Our target was a Uma2 family endonuclease from Actinomycetes, possibly just one domain of it: MSGDIGVRDVAAGLDLDRRYTIADLYDLPEDGRRYELVGGWLIVSPMARRLHQVGCQQLGRLLENVVPPELFVFGLAINVDDPERTHFEPDLTVVRRDFATIENGDLPLLAVEVRSPSTAGRDAILKRSGYARLGVPSYWLFDVDVPSIRVLEWRSGEYDDVAYAEGDQALSLERPFSVTVVPADLIRV

And here is the helical minibinder we started from: SLVEQVRELVEELEELLEEYKELNEEGLVSDEQLQFFINFLINYKSATRFAEEQSDEEELKELIESGAERAEEFREVIDEIEANQ

In silico complex, binder last:
Amino acid sequence: MSGDIGVRDVAAGLDLDRRYTIADLYDLPEDGRRYELVGGWLIVSPMARRLHQVGCQQLGRLLENVVPPELFVFGLAINVDDPERTHFEPDLTVVRRDFATIENGDLPLLAVEVRSPSTAGRDAILKRSGYARLGVPSYWLFDVDVPSIRVLEWRSGEYDDVAYAEGDQALSLERPFSVTVVPADLIRV
Amino acid sequence: SLVEQVRELVEELEELLEEYKELNEEGLVSDEQLQFFINFLINYKSATRFAEEQSDEEELKELIESGAERAEEFREVIDEIEANQ
């Protein structure tokens, strides 16, 4: 079996033919890449570019201004260990303000993945399936280069694509809370 | 079968990555290009194994299609470099 992509030193030591645990992630290299798990299968994301960081900050500020008082915006790592073995580091989450409940494994009401074309497409399928298995109620995909936001809502084990806006189009939603966002406004700096 | 098709595609991608690695050592493929391919293949293999475990035929079909498109893109880069030699 080829447990390694074997052809480059930076990838050396990664065994791609086995499942990982969340604890295994601590042994991975500190190389600037983000490592996530879906059912024990490894996902790698490159170091965030400047536009990715701008998008995260601007959307985070918008969300903070509109969430109802019982919710707040931050980055909650999601960890569900054996047998699920799922670890996500969404770029933004919206959670209930009860910190004790959050620390005991409550899922966010909304997870946001901020993407760019260089990483678009392939890992999105795996992440979408992983979030759906956990049942995160709302999952947004924010592409900073289009720019666009796609809104997925969990229903009966899978996500429905319920809204999309790009450029100067306005996206108006009532769930998980009332919000209006224009993707281009988030990138204009 | 869909599983066999995706497995063959993974093998093709692994062979293309070997070619990319050689071209990178010669300075004809940038470190950034090589890293992109490496990250893609890691995620692609993970996605295929997850879809296989879930018996998700629709996901496997999408992976075969997207993997074939990416393999062609990587091959085109190799062909372009060889045409300039």
């Amino acid at each position: 079996m080829s447990g390694d992509i074997g052809v480059r030193d930076v990838a050396a030591g990664l065994d791609l033919d086995r499942r990982y645990t969340i604890a295994d992630l601590y042994d991975l290299p500190e190389d600037g890449r983000r490592y996530e798990l879906v059912g024990g299968w490894l996902i790698v994301s490159p170091m965030a570019r400047r536009l990715h960081q701008v998008g995260c900050q601007q959307l985070g500020r918008l969300l903070e201004n509109v969430v109802p008082p019982e919710l707040f915006v931050f980055g909650l790592a999601i960890n569900v260990d054996d047998p699920e073995r799922t670890h996500f580091e969404p770029d933004l989450t919206v959670v209930r303000r009860d910190f004790a409940t959050i620390e005991n494994g409550d899922l966010p009401l909304l997870a946001v993945e901020v993407r760019s074309p260089s990483t678009a497409g392939r890992d999105a399928i795996l992440k979408r399936s992983g979030y759906a298995r956990l049942g995160v109620p709302s999952y947004w995909l924010f592409d900073v280069d289009v720019p666009s936001i796609r809104v997925l809502e969990w229903r009966s084990g899978e996500y429905d694509d319920v809204a999309y806006a790009e450029g100067d189009q306005a996206l108006s939603l009532e769930r998980p809370f009332s919000v209006t966002v224009v993707p281009a406004d988030l990138i204009r700096v | 079968s869909l599983v066999e098709q995706v497995r063959e595609l993974v093998e093709e991608l692994e062979e293309l990555l070997e070619e990319y690695k050689e071209l990178n050592e010669e300075g004809l493929v940038s470190d950034e290009q090589l890293q992109f391919f490496i990250n893609f293949l890691i995620n692609y293999k993970s996605a295929t194994r997850f879809a296989e475990e879930q018996s998700d035929e629709e996901e496997l079909k999408e992976l075969i299609e997207s993997g074939a498109e990416r393999a062609e893109e990587f091959r085109e880069v190799i062909d372009e470099i060889e045409a300039n030699q």

The site centered on the target's strand from Trp41 to Val44. Around it lay the greasy Val7, Val10, Leu16, Ile125 and Leu126, and the charged Asp17, Arg19 and Arg33. The binder faced it mainly with its second helix.

Every structure and binding outcome you will meet came from a predictive model, and none was measured. Each round made replacements in the baseline, the best binder up to that point.

## Round 1: Glu53Lys

We began with Glu53Lys. The binder's glutamate had formed a salt bridge with the target's Arg19, and both hydrogen-bonded to and packed against its Trp41. Computed binding went down. The lysine put a positive charge beside Arg19, probably turning attraction into repulsion.

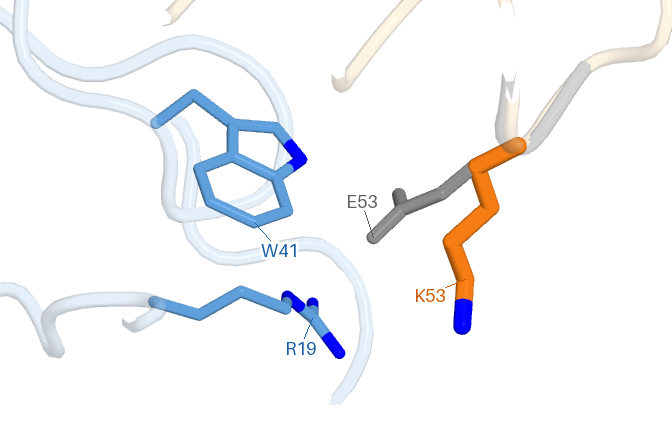
Glu53Lys beside the target's Arg19 and Trp41, with the old side chain gray, the new one orange and target residues blue. Here and below, any dashes link polar atoms that lie close in one sampled model; a bond that most other predictions lack is treated as absent in the text.

## Round 2: Positions 21, 41 and 53

Next came Lys21Tyr, Leu41Met and Glu53Tyr. Lys21 had rested on the target's Val7, Leu41 had no steady partner, and Glu53 held the target's Arg19 and Trp41. Computed binding fell sharply, and the model could not place the binder with confidence. Losing the salt bridge again may have contributed, though the other replacements could share the blame.

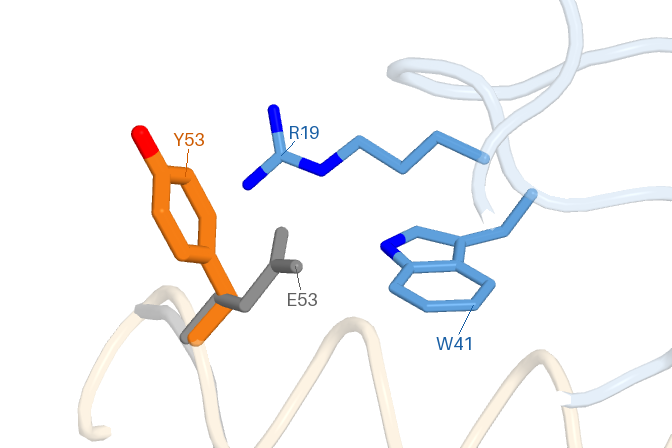
Glu53Tyr, overlaid on the baseline's pose, with the target's Arg19 and Trp41.

## Round 3: Positions 18, 39 and 53

This round combined Glu18Gln, Asn39His and Glu53Lys. Glu18 had no lasting contact, Asn39 hydrogen-bonded to the target's Arg33 and touched its Val44, and Glu53 paired with its Arg19. The result was a large drop in computed binding, with no reliable pose. Lys53 alone had cost less, so the other replacements probably added harm.

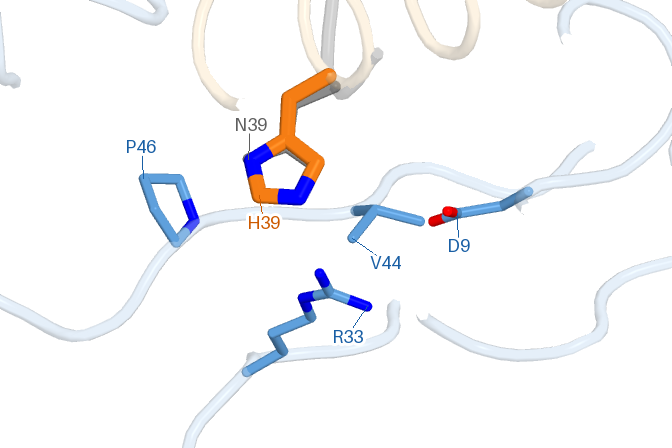
Asn39His near the target's Arg33, Val44 and Pro46.

## Round 4: Positions 41, 49 and 53

Here we had Leu41Met, Arg49Leu and Glu53Phe. Leu41 lacked a regular partner, but Arg49 bridged to the target's Asp17, hydrogen-bonded to its Leu16 backbone and shared its Trp41 with Glu53, the partner of Arg19. Down went computed binding, a long way, and the pose became uncertain. Greasy side chains cannot make salt bridges, so removing two was a plausible cause.

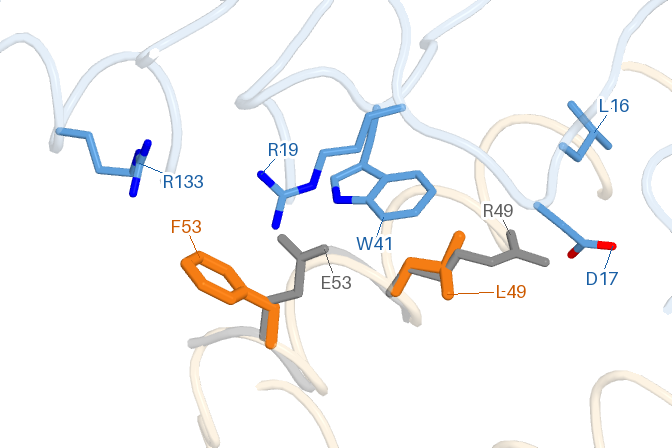
Glu53Phe and Arg49Leu, overlaid on the baseline's pose, near the target's Leu16, Asp17, Arg19 and Trp41.

## Round 5: Positions 17, 38 and 41

The replacements were Leu17Met, Ile38Trp and Leu41Val. Neither leucine had a steady contact, and Ile38 only grazed the target's Arg8, Val10, Ala11 and Arg33. Computed binding held about level, so the baseline stayed. Trp38 settled on the target's Val7 and Ala11, while the binder's Asn39 lost its hydrogen bond to Arg33. Perhaps the two effects canceled.

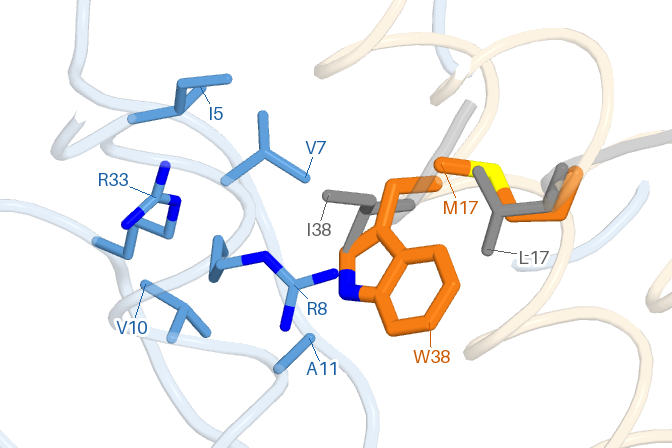
Ile38Trp and Leu17Met near the target's Val7, Val10, Ala11 and Arg33.

## Round 6: Positions 17, 43 and 66

Then came Leu17Trp, Asn43Trp and Ser66Gln. Asn43 had hydrogen-bonded to the target's Val44 backbone and packed against its Ile43 and Asp123. Ser66 brushed the target's Arg122, and Leu17 had no steady partner.

Computed binding dropped steeply. Trp43 made new contacts, including the target's Arg122, Leu126 and Lys127, but gave up the bond to Val44. The binder shifted, and its Ser46 left the target's Trp41. The bulky ring may have pushed the helix out of place.

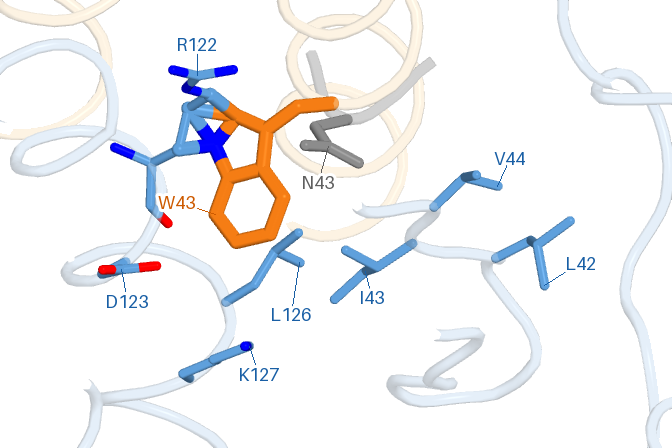
Asn43Trp among the target's Ile43, Val44, Arg122, Asp123 and Leu126.

## Round 7: Arg49His

Arg49His came on its own. Recall that this arginine touched the target's Leu16 backbone, Asp17 and Trp41. Computed binding went up, and His49 entered the baseline.

The histidine kept the backbone hydrogen bond and the packing, and traded the salt bridge to Asp17 for a hydrogen bond. The contacts alone did not explain the gain. Possibly a compact ring made them with less flexibility to give up.

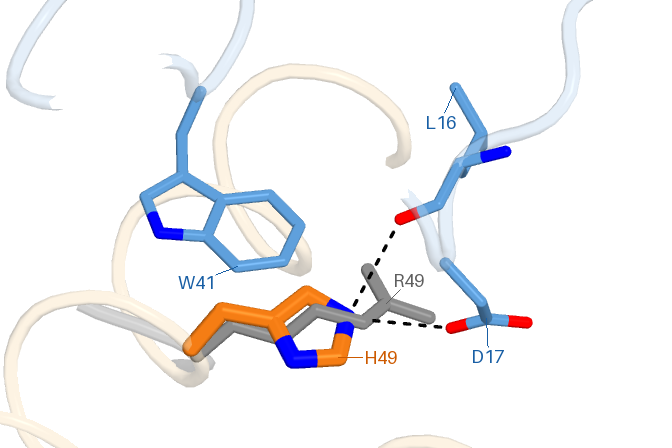
Arg49His with the target's Leu16, Asp17 and Trp41.

## Round 8: Positions 20, 49 and 61

Now we had Tyr20Phe, His49Lys and Lys61Arg. Of these binder residues, only His49 had steady contacts, with the target's Leu16, Asp17 and Trp41. This time computed binding declined. Lys49 formed a salt bridge with Asp17 but missed the Leu16 backbone, which may have mattered more than the charge.

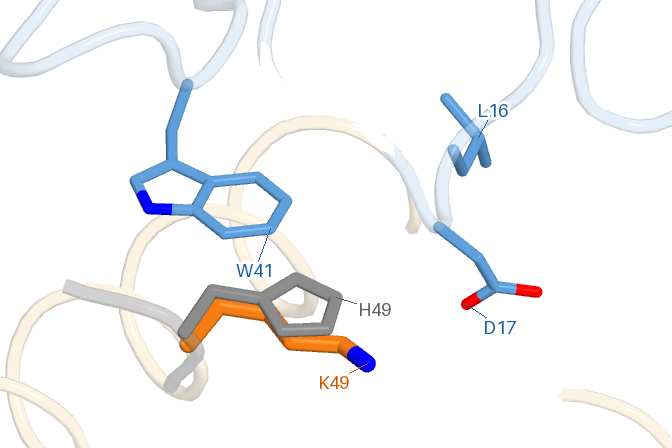
His49Lys beside the target's Leu16, Asp17 and Trp41.

## Round 9: Positions 1, 49 and 70

Ser1Asp, His49Arg and Arg70Lys followed. Ser1 had no regular contact, Arg70 skimmed the target's Thr119 and Ala120, and His49 held the same three partners. Computed binding went down. The restored arginine bridged to the target's Asp17, this time without bonding to its Leu16 backbone. That fit a preference for histidine, although two other replacements came along.

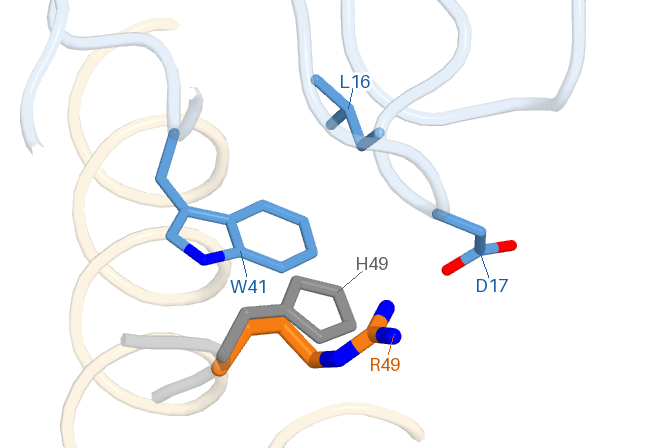
His49Arg next to the target's Leu16, Asp17 and Trp41.

## Round 10: Positions 46, 66 and 74

Consider Ser46Asp, Ser66Asp and Phe74Gln. Ser46 had nestled against the target's Trp41 and hydrogen-bonded to its Leu42 backbone, while the other two had no steady partners. Computed binding plunged, leaving no trustworthy pose. Burying a charge at position 46 could explain it, but so might losing Phe74, if it supported the binder's fold.

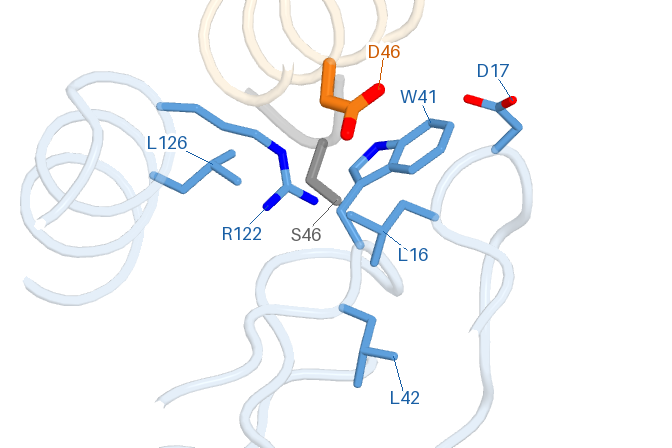
Ser46Asp near the target's Leu16, Asp17, Trp41 and Leu42.

## Round 11: Ser46His

Ser46His changed only that serine, the neighbor of the target's Trp41 and Leu42. The loss in computed binding was large. His46 kept both partners and added the target's Leu16 and Tyr20, yet the binder's His49 lost its bond to the Leu16 backbone. The larger ring apparently crowded the spot, so more contacts did not mean a better fit.

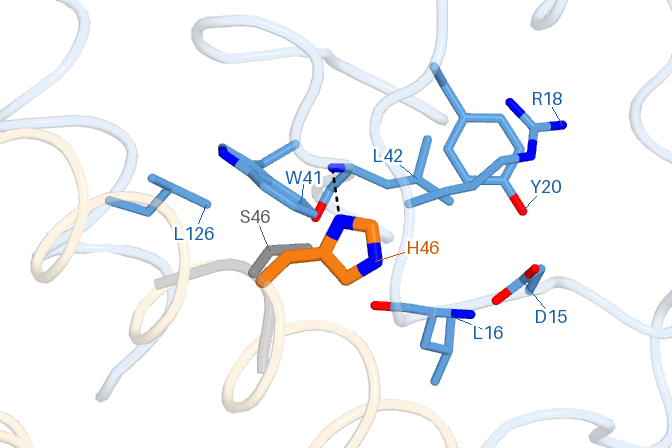
Ser46His among the target's Leu16, Tyr20, Trp41 and Leu42.

## Round 12: Asn39Asp

Asn39Asp altered a residue that hydrogen-bonded to the target's Arg33 and packed against both Arg33 and Val44. Computed binding barely moved, and the baseline kept its asparagine. The aspartate made a salt bridge with Arg33, which was perhaps worth little more than the hydrogen bond it replaced.

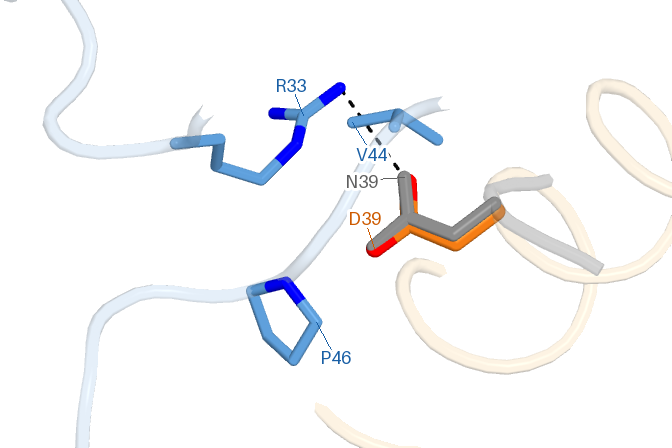
Asn39Asp with the target's Arg33, Val44 and Pro46.

## Round 13: Positions 31, 45 and 47

The next set was Asp31Val, Lys45Gln and Ala47Lys. Asp31 had paired with the target's Arg8, Lys45 paired with its Asp17 and leaned on its Leu16, and Ala47 touched its Leu126. Computed binding went far down. Both salt bridges vanished and the pose shifted. Lys47 found the target's Asp123, but one new bridge probably could not repay those losses.

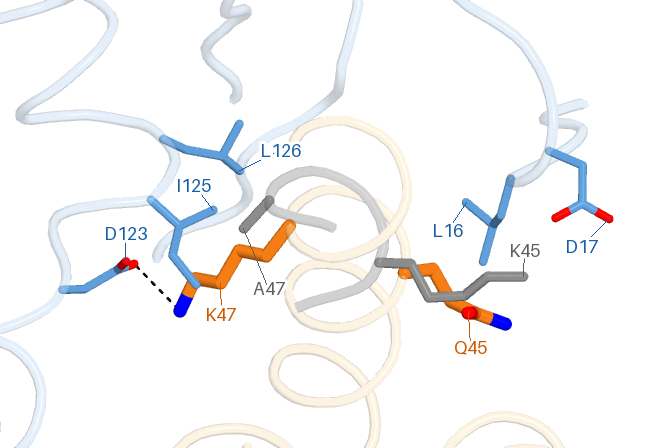
Ala47Lys and Lys45Gln near the target's Leu16, Asp17, Asp123 and Leu126.

## Round 14: Positions 18, 39 and 59

This round brought Glu18Ile, Asn39Asp and Glu59Met. Glu18 had no steady partner, Asn39 met the target's Arg33 and Val44, and Glu59 lay on its Ile125. Computed binding rose, and all three joined the baseline.

Ile18 reached the target's Gly6, Asp39 bridged to its Arg33, and Met59 covered its Ile125 and Leu126. The pose shifted, bringing more of the binder's first helix onto the target's Val7 and Val10. Since Asp39 alone had been neutral, the gain likely involved one or both greasy replacements.

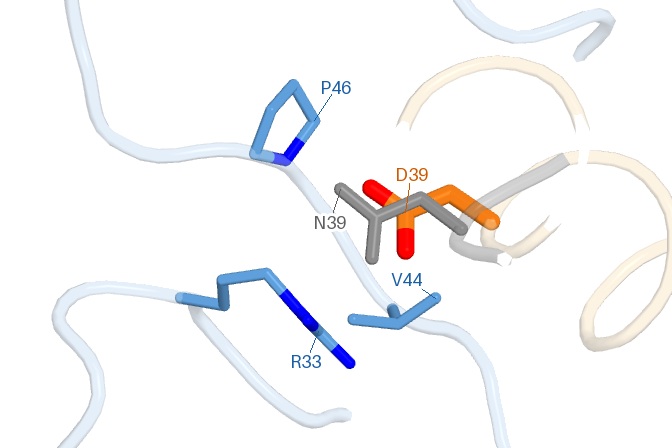
Asn39Asp facing the target's Arg33, Val44 and Pro46.

## Round 15: Positions 14, 46 and 63

We moved to Glu14Val, Ser46Tyr and Leu63Arg. Glu14 rested on the target's Val7, Ser46 held its Trp41 and Leu42, and Leu63 grazed its Ile125. A steep fall in computed binding followed. Val14 retained Val7 and Arg63 bridged to the target's Asp123. Tyr46 spread toward the target's Asp15 and Tyr20 but lost the Leu42 backbone bond, again suggesting too little room.

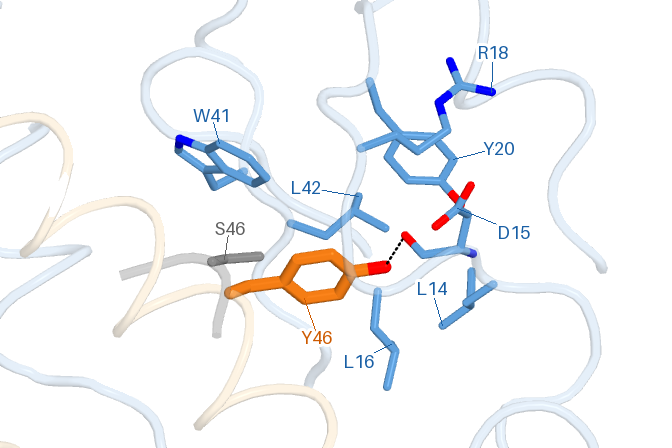
Ser46Tyr among the target's Asp15, Leu16, Tyr20, Trp41 and Leu42.

## Round 16: Positions 17, 42 and 63

Here the replacements were Leu17Gln, Ile42Tyr and Leu63Pro. Leu17 packed on the target's Val10, Ile42 sat among its Ala11, Leu16 and Val44, and Leu63 brushed its Ile125. Computed binding went down heavily. Gln17 let go of Val10, Tyr42 reached the target's Val10 and Leu42, and the binder shifted. Lost greasy contact, added bulk and a helix-breaking proline were all plausible causes.

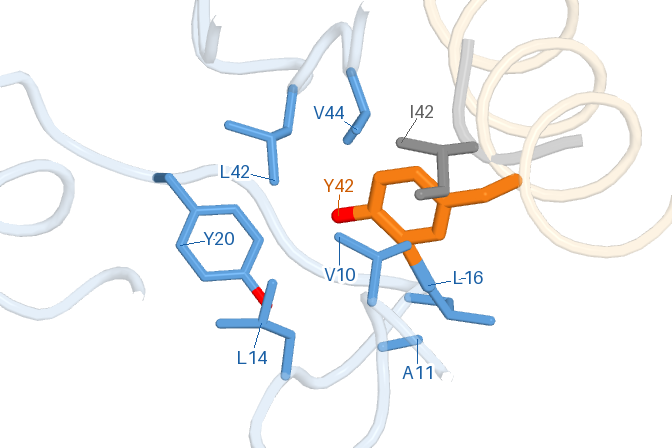
Ile42Tyr among the target's Val10, Ala11, Leu16, Leu42 and Val44.

## What the target wanted

The best design came from round 14 and carried Glu18Ile, Asn39Asp, Arg49His and Glu59Met. Its computed binding was far above the start, with a confidently predicted interface: SLVEQVRELVEELEELLIEYKELNEEGLVSDEQLQFFIDFLINYKSATHFAEEQSDEEMLKELIESGAERAEEFREVIDEIEANQ

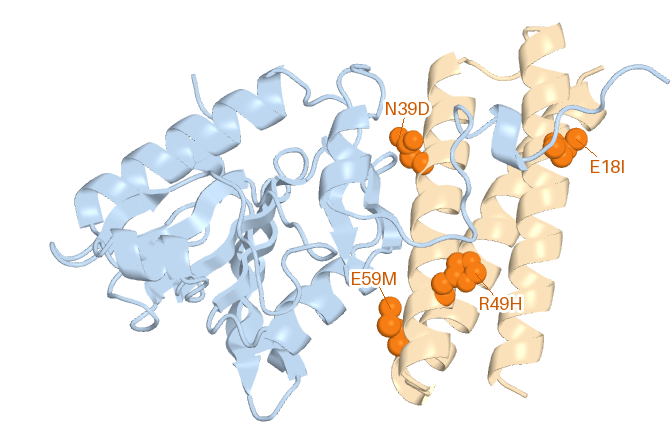
The final complex, with the target pale blue, the binder pale orange and side chains that differ from the start as orange spheres.

So what did the predictions favor? The binder's second helix carried the interface, with small polar residues against the target's backbone: Asn43 at Val44 and Ser46 at Leu42. His49 suited the target's Leu16 and Asp17. Opposite charges lined the edges, with the binder's Asp39, Lys45 and Glu53 meeting the target's Arg33, Asp17 and Arg19, although asparagine served about as well at 39.

Greasy side chains filled in the rest. The binder's Ile42 lay on the target's Leu16 and Val44, Phe50 (never varied) on its Trp41 and Leu126, and Met59 on its Ile125 and Leu126. On the first helix, Leu17 and Ile18 met the target's Val10 and Gly6.

The clearest things to avoid were bulk at binder position 46 and a positive charge at 53. Less certainly, since other replacements came with them, the predictions also disfavored large rings at 42 and 43, a charge at 46, and giving up the salt bridges along the edge.